Biochemist: The target is an Asp23/Gls24 family envelope stress response protein from an Actinomycetota bacterium.

Target sequence: MDLGAPGAPDDLATGWGAADLLEIETELCRIPTVTAVRVVTDEIGRPLELHVLAQPGRSAKQIVRDVQSVALTAFGLEVDRRIVSVVQLSSNGSGAHDHTATGTPTIRPRIVTTQVTTSGHRTSVQVTLADGDDDANGFAEGSGTSTARLRLFAAATLDALRQLEPAAECLDLDSVSTVRIGAHELAVVVVAQSDPPLEHLLSGTALVRSGTDDAVVRAVLDATNRRLPRLVGRPADD

Starting minibinder sequence: SEARELFRTYETKLEEAFRQGKSGQDLAELYMQFTRELMRMGGVSTEEKRELTSRMFRRLERLVKRMQ

In silico complex, binder last:
């Protein structure tokens, strides 16, 4: 007996199709100060993230509340506030960026978390880095062999770096290994930097303290912290 | 992949627009154009679309904060 419609087809059509998404995004743009909305969904149309772009004049909390209200009232969609991200667009200048203080010039990402998930023969690695108020979640997936695992952590770290710093897009992992020197174990990483037609090799190391995975992440950061362009010396469009 | 190349293209456009002093609304329009092109692209998994869209939105957010 195939009734064909468990799960209420009307709600599916409203919240899950491409045309339904356009209607949702359009209606949400009627909220005061909101100029654009992008809804990100899974494969069956459930919203996973809502990206809201707004002019100044209302707090992010007010905008989130209105998004939740409109989604529920107009479309019957319950939206968790945690999936709503608001960016308030301002053209006001940023005089705070141009500090001549000697100690300001480098970005120093720090490790927030690392996570490993293994399912069958596949291993997924997430590395979260932070730089000031910004964070980035790097991702890599591959086989679960011990050699592949080290490479996954290094790759996920580079993936996070590319999100924090566009200059890191020219970086690719060359190799990673561990080395024992006396009573100490080190993670050693080589990163290739593309500069066509040239290629440069960067290296980094870190002592293994709490685990090899963490040391690989720190070794990648060691390799890259001296080679990424920074705001110092960057051409300004003055 | 084609999706990651599209991402790099728009990341560069966003950074260039920021460096040229374009408005936050101009940067937002680049973000919206990126998402339109990515969503139309065949052969891209839902997870990759989510990952790249979220990464571009966070880049937009970081640039807009620096304009404040």
């Amino acid at each position: 007996m195939d009734l064909g419609a468990p799960g209420a087809p009307d709600d599916l059509a409203t919240g899950w199709g491409a045309a339904d998404l356009l209607e949702i995004e359009t209606e949400l743009c009627r909220i005061p100060t909101v100029t654009a909305v992008r809804v990100v969904t899974d494969e069956i149309g459930r919203p996973l993230e809502l990206h809201v772009l707004a002019q100044p004049g209302r707090s992010a909390k007010q905008i989130v509340r209105d998004v939740q209200s409109v989604a529920l009232t107009a479309f019957g969609l319950e939206v968790d506030r945690r999936i709503v991200s608001v960016v308030q667009l301002s053209s006001n200048g940023s005089g705070a960026h141009d500090h001549t203080a000697t100690g300001t010039p480098t970005i120093r990402p720090r490790i927030v978390t690392t996570q490993v998930t293994t399912s069958g023969h596949r291993t997924s690695v997430q590395v979260t880095l932070a730089d000031g108020d910004d964070d980035a979640n790097g991702f890599a997936e591959g086989s679960g062999t011990s050699t592949a695992r080290l490479r996954l952590f290094a790759a996920a770290t580079l993936d996070a770096l590319r999100q924090l710093e566009p200059a890191a897009e020219c970086l690719d992992l060359d190799s990673v290994s561990t080395v024992r020197i006396g009573a100490h174990e080190l993670a050693v990483v080589v990163v290739a930097q593309s500069d066509p037609p040239l290629e440069h090799l960067l290296s980094g190391t870190a002592l293994v303290r709490s685990g090899t995975d963490d040391a690989v992440v720190r070794a990648v950061l060691d390799a890259t912290n001296r080679r990424l362009p920074r705001l110092v010396g960057r051409p300004a469009d003055d | 992949s084609e999706a990651r190349e599209l991402f790099r293209t728009y990341e560069t456009k966003l950074e260039e627009a920021f460096r040229q002093g374009k408005s936050g609304q101009d940067l937002a329009e680049l973000y919206m154009q990126f998402t339109r092109e990515l969503m139309r692209m065949g052969g891209v998994s839902t997870e990759e679309k989510r990952e790249l869209t979220s990464r571009m939105f966070r880049r937009l957010e970081r640039l807009v904060k620096r304009m404040q």

Structural biologist: All structures and binding effects here are computational predictions, with no experimental measurements behind them.

Biochemist: What does F57->T + R59->N do to the starting binder?

Structural biologist: It is predicted to destabilize the complex severely, so the starting design remains the current lead. On binder helix 3, F57 lies against target H51, L53, S85 and V87, while R59 meets target Q163. The mutant cannot be placed reliably. Threonine is probably too small to cover that strand surface as the ring does, though either mutation could contribute.

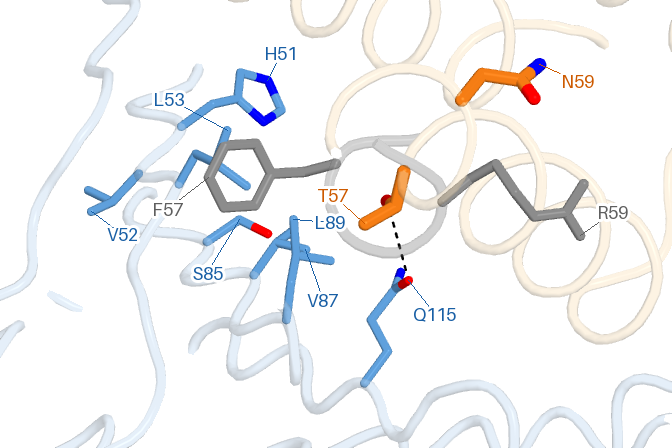
F57->T + R59->N near target H51, L53, S85 and V87, with old side chains gray, new ones orange and target residues blue. Throughout, dashed lines are the polar contacts of just the one model drawn; the text counts only contacts that most of the models share.

Biochemist: What about R36->D + R50->H?

Structural biologist: Predicted binding is improved, and this becomes the current lead. On binder helix 2, R36 puts a positive charge beside target R38; aspartate turns that likely repulsion into a salt bridge. On helix 3, H50 keeps the arginine's packing against target V40 and L48, replacing its salt bridge to target E49 with packing and a hydrogen bond. Binder M32 also gains a backbone hydrogen bond with target R38, while binder R58 loses its salt bridge to target D135. The charge reversal is a plausible cause, but neither mutation appears alone.

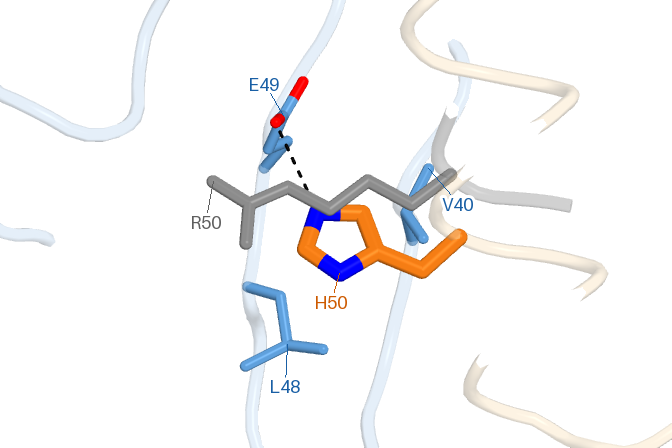
R50->H beside target V40, L48 and E49.

Biochemist: How does T12->E + T46->A + F57->Y fare?

Structural biologist: It ranks better, and all three mutations carry forward into the current lead. Binder Y57 preserves the aromatic packing and adds hydrogen bonds to the backbone of target V52 and S85, as its hydroxyl allows. Binder A46 sits against target D42 and E43 just as threonine does, and position 12, on helix 1, has no lasting contact either way. Binder R62 also picks up a hydrogen bond to the target Q163 backbone. No single mutation can take the credit.

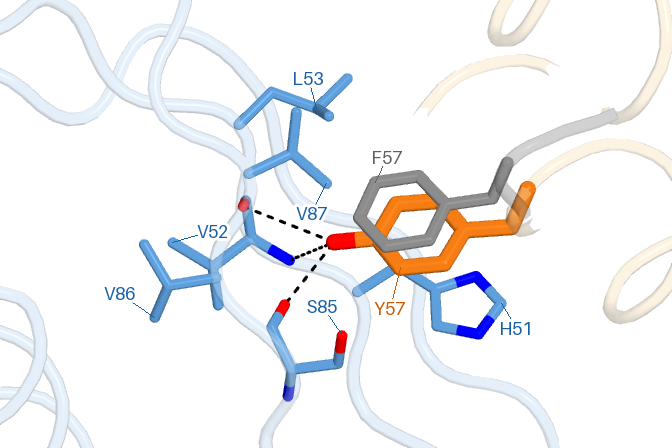
F57->Y among target H51, V52, L53, S85 and V87.

Biochemist: And Q20->E + Y57->F + R58->K?

Structural biologist: Predicted binding is essentially unchanged, so the current lead stays. Phenylalanine gives up the backbone hydrogen bonds but covers the same surface, suggesting that the ring matters more than the hydroxyl. Binder position 20 stays out of steady contact, and K58 loses the arginine's faint touch on target N137. The binder shifts, releasing its R59 and R62 from target Q163 and its L60 from target L53.

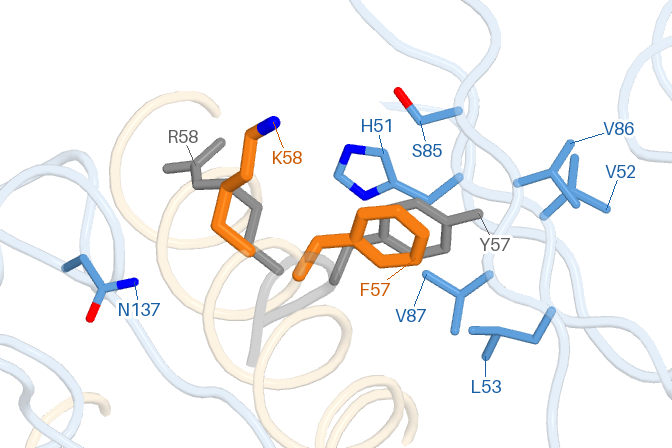
Y57->F + R58->K with target H51, L53, S85, V87 and N137.

Biochemist: What happens with Q25->N + E61->I + L63->Y?

Structural biologist: The set is predicted to be tolerated, without displacing the current lead. On binder helix 2, the shorter N25 keeps the hydrogen bond to target Q55 but loses the one to target T35. On helix 3, I61 rests on target V87 as glutamate does, so charge seems unnecessary there. Binder Y63 newly reaches target P166, while binder Y57 gains a hydrogen bond to target S85 and lets go of V52 and L53. Gains and losses may cancel.

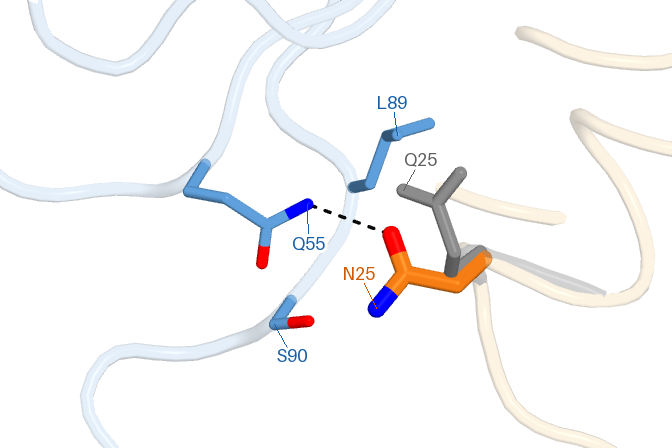
Q25->N near target Q55, L89 and S90, with the old binder overlaid on the new pose.

Biochemist: Where does R4->Y + F18->T + R66->Y rank?

Structural biologist: About level with the current lead, which stays. On binder helix 1, Y4 loses the arginine's glancing contact with target F139 and E141, and position 18 has no steady partner before or after. On helix 3, position 66 trades a brush with target D134 for tyrosine packing on target L231, while binder R59 leaves target Q163. The new contact brings no net predicted benefit.

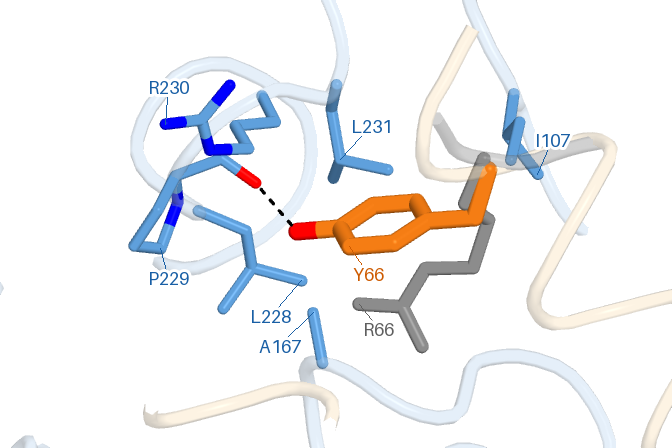
R66->Y near target P229, R230 and L231, with the old binder overlaid on the new pose.

Biochemist: What is the effect of T53->M + R58->K?

Structural biologist: Predicted binding is about the same, and neither mutation is kept. The longer methionine on binder helix 3 retains target V40 and extends to R38, and K58 forms a salt bridge with target D135. Binder R55 engages target N137 and binder Y57 bonds to the target V87 backbone, but binder Y31 comes off target L53. The contacts don't explain why these additions yield no advantage.

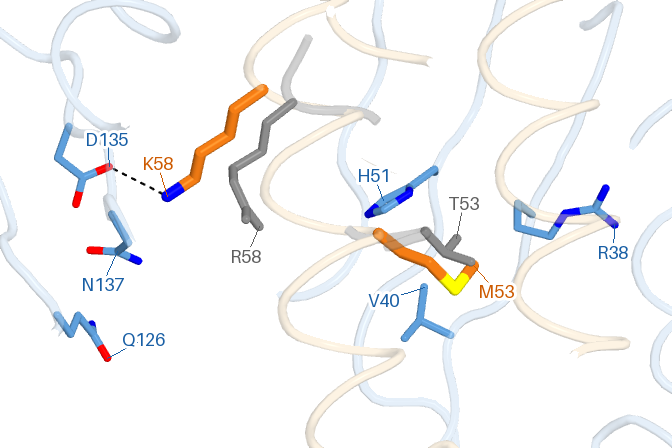
T53->M + R58->K with target R38, V40, D135 and N137.

Biochemist: And K22->E + R58->K?

Structural biologist: That pair is predicted to be neutral, leaving the current lead in place. Binder K22, in a loop, only grazes target G93, and glutamate has no stable contact. Here K58 finds no partner either, so its salt bridge appears to depend on context. The binder shifts, loosening its hold on target Q163 and the contact between its L60 and target L53.

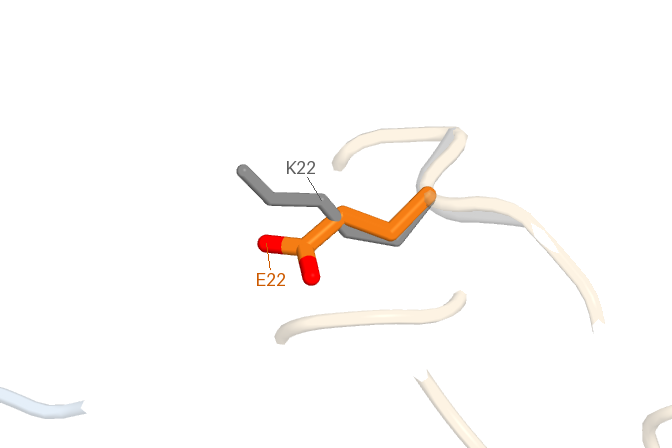
K22->E, with the old binder overlaid on the new pose and no target residue near enough to draw.

Biochemist: How about A46->S + E47->R + T53->N?

Structural biologist: This is a far poorer predicted binder, and it is dropped. Locally, little changes: binder S46 still meets target D42 and E43, N53 still meets target V40, and position 47 remains without a steady contact. On binder helix 2, however, Y31 and M32 stop packing against target R38, and Y31 also loses target L53. Polar asparagine may suit the hydrophobic V40 less than threonine or methionine does, but the contacts don't reveal which mutation disturbs the neighbouring helix.

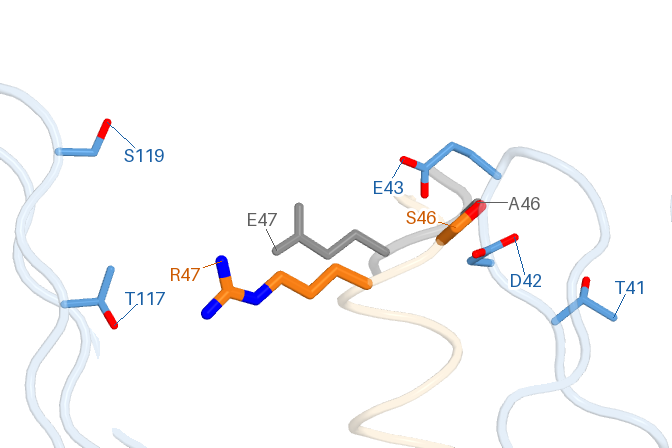
A46->S + E47->R near target T41, D42 and E43.

Biochemist: What comes of E51->V + R55->Q + R62->G?

Structural biologist: It ranks about equal, so the current lead holds. On binder helix 3, E51 and R55 lean on target F139, and R62 packs against target Q163 and bonds to its backbone. The replacements lose all of this, and binder R59 also leaves Q163 as the pose moves. These contacts therefore seem to contribute little.

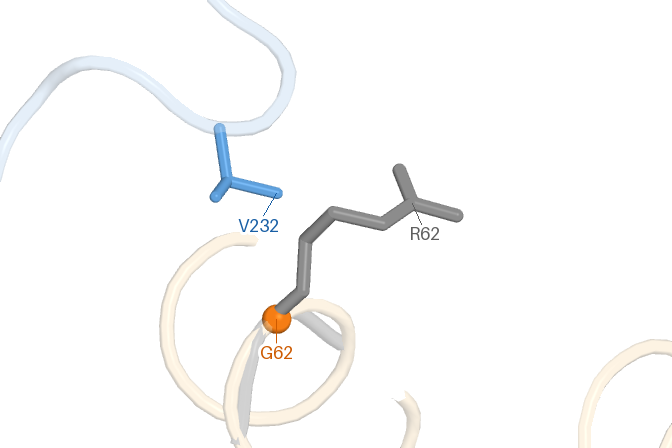
R62->G near target V232, with the old binder overlaid on the new pose.

Biochemist: What about F18->H + E51->R?

Structural biologist: Both together are predicted to be tolerated, but they are not carried forward. Binder position 18 again has no steady contact. R51 lies against target F139 as glutamate does, suggesting that this contact is indifferent to the sign of the charge. Binder R62 adds packing on target L164 and binder K65 a salt bridge to target D134, without evident benefit.

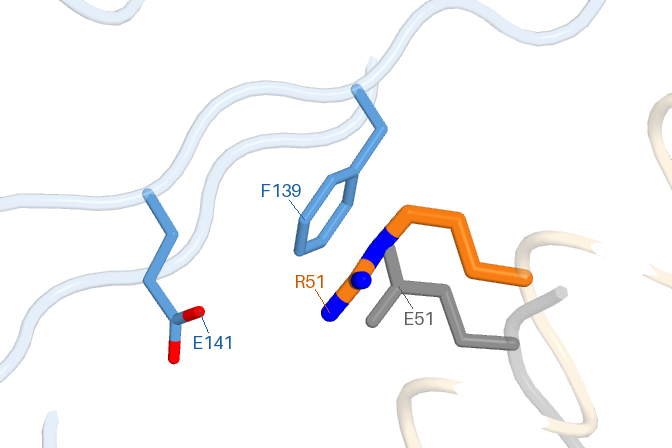
E51->R beside target F139 and E141.

Biochemist: How does D36->S + S54->D + E61->V compare?

Structural biologist: Predicted binding is sharply reduced, and the current lead stays. Binder S36 loses the salt bridge to target R38, and V61 loses target V87. On binder helix 3, S54 hydrogen-bonds to target E49, whereas D54 pairs with target R38 in a different pose. Repulsion between the new aspartate and E49 may drive that rearrangement, although the other mutations could share the blame.

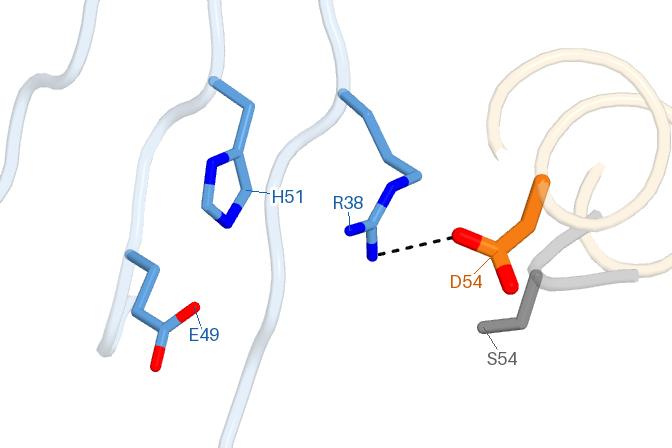
S54->D with target R38, E49 and H51.

Biochemist: And Q25->N + D36->S + M67->I?

Structural biologist: This ranks alongside the current lead without replacing it. Binder N25 again holds target Q55, S36 now hydrogen-bonds to target R38, and position 67 only skims a target loop either way. The pose shifts and the contacts with target Q163 go. A neutral polar partner for R38 can apparently suffice, which points suspicion toward D54 or V61 in the previous design.

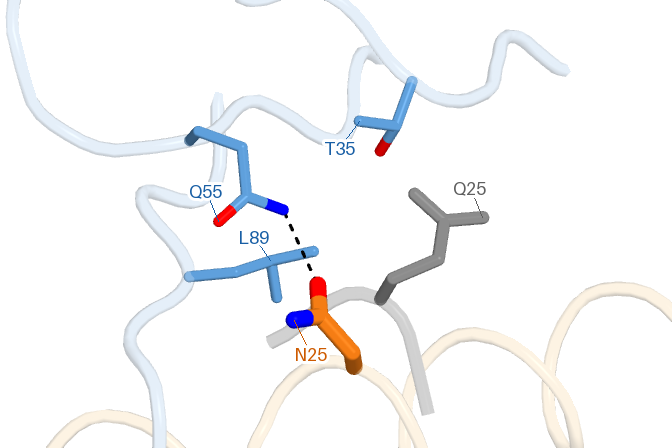
Q25->N beside target T35, Q55 and L89.

Biochemist: What does S54->T + L60->F do?

Structural biologist: It is predicted to be strongly damaging and is discarded. Binder T54 keeps a hydroxyl yet loses the hydrogen bond to target E49. F60, also on helix 3, spreads from the leucine's contact with target L53 onto V87 and L89. Meanwhile binder Q25 loses target Q55, binder M32 loses target L53, and binder Y57 exchanges its bond to the target V52 backbone for one to S85. Either the branched threonine or the bulkier ring may keep the helices from seating properly.

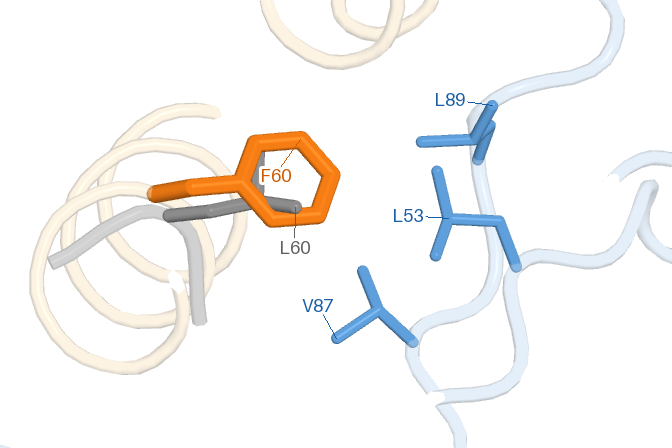
L60->F against target L53, V87 and L89.

Biochemist: What happens with S54->Y + R58->Q + M67->T?

Structural biologist: It ranks far worse, so the current lead remains. Binder Y54 presses on target E49 without hydrogen-bonding to it, and binder H50 loses its own bond to E49. The pose shifts, with the contacts to target Q163 lost. Binder positions 58 and 67 give up only marginal contacts and accept other mutations, so crowding by tyrosine is the likeliest explanation, though it is not isolated.

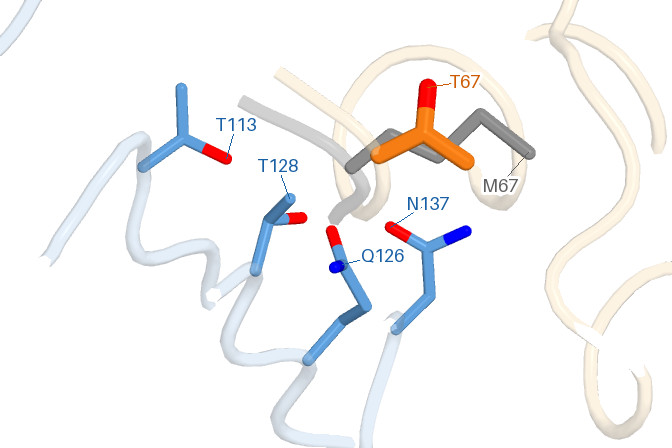
M67->T near target T113, Q126, T128 and N137, with the old binder overlaid on the new pose.

Biochemist: How does Y57->F + M67->Q fare?

Structural biologist: Predicted binding is effectively unchanged, and the current lead is kept. Despite a shifted pose and the lost backbone hydrogen bonds, binder F57 still covers target H51, L53, S85 and V87. Binder Q67 merely brushes target S90 and G93. Again, the tyrosine hydroxyl looks optional.

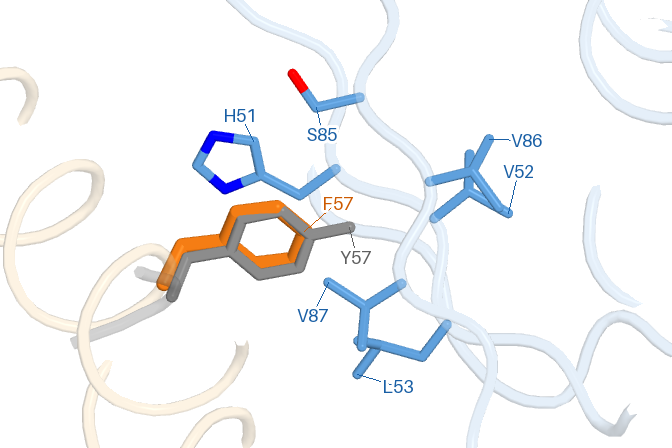
Y57->F among target H51, V52, L53, S85 and V87.

Biochemist: Which design is best overall?

Structural biologist: The one carrying T12->E + R36->D + T46->A + R50->H + F57->Y. It is a better predicted binder than the start, with a confidently modelled interface.

Final sequence: SEARELFRTYEEKLEEAFRQGKSGQDLAELYMQFTDELMRMGGVSAEEKHELTSRMYRRLERLVKRMQ

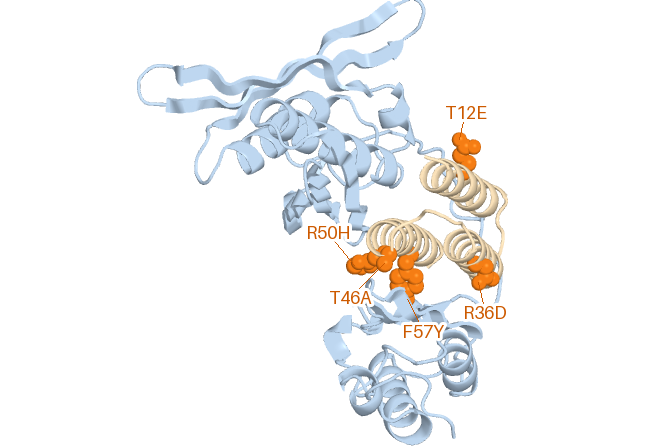
The whole final complex, with the target pale blue, the binder pale orange and side chains that differ from the start as orange spheres.

Biochemist: So what does this target want from a binder?

Structural biologist: The predictions favor helices 2 and 3 seated across the target's strands. Binder position 57 suits an aromatic ring, tyrosine or phenylalanine, over target H51, L53, S85 and V87, with binder Y31, M32, L60 and V64 packing nearby. Facing target R38, they favor aspartate over arginine at binder position 36, and serine can serve. Target E49 takes hydrogen bonds from binder H50 and the small S54, while target V40 accepts threonine or methionine at binder position 53. Contacts with target F139 and Q163 look dispensable.

The predictions argue against replacing binder S54, since designs with aspartate, threonine or tyrosine there all rank far worse. They also suggest caution with threonine at 57, asparagine at 53 and phenylalanine at 60. Each of these appears alongside other mutations, so the individual preferences remain inferences.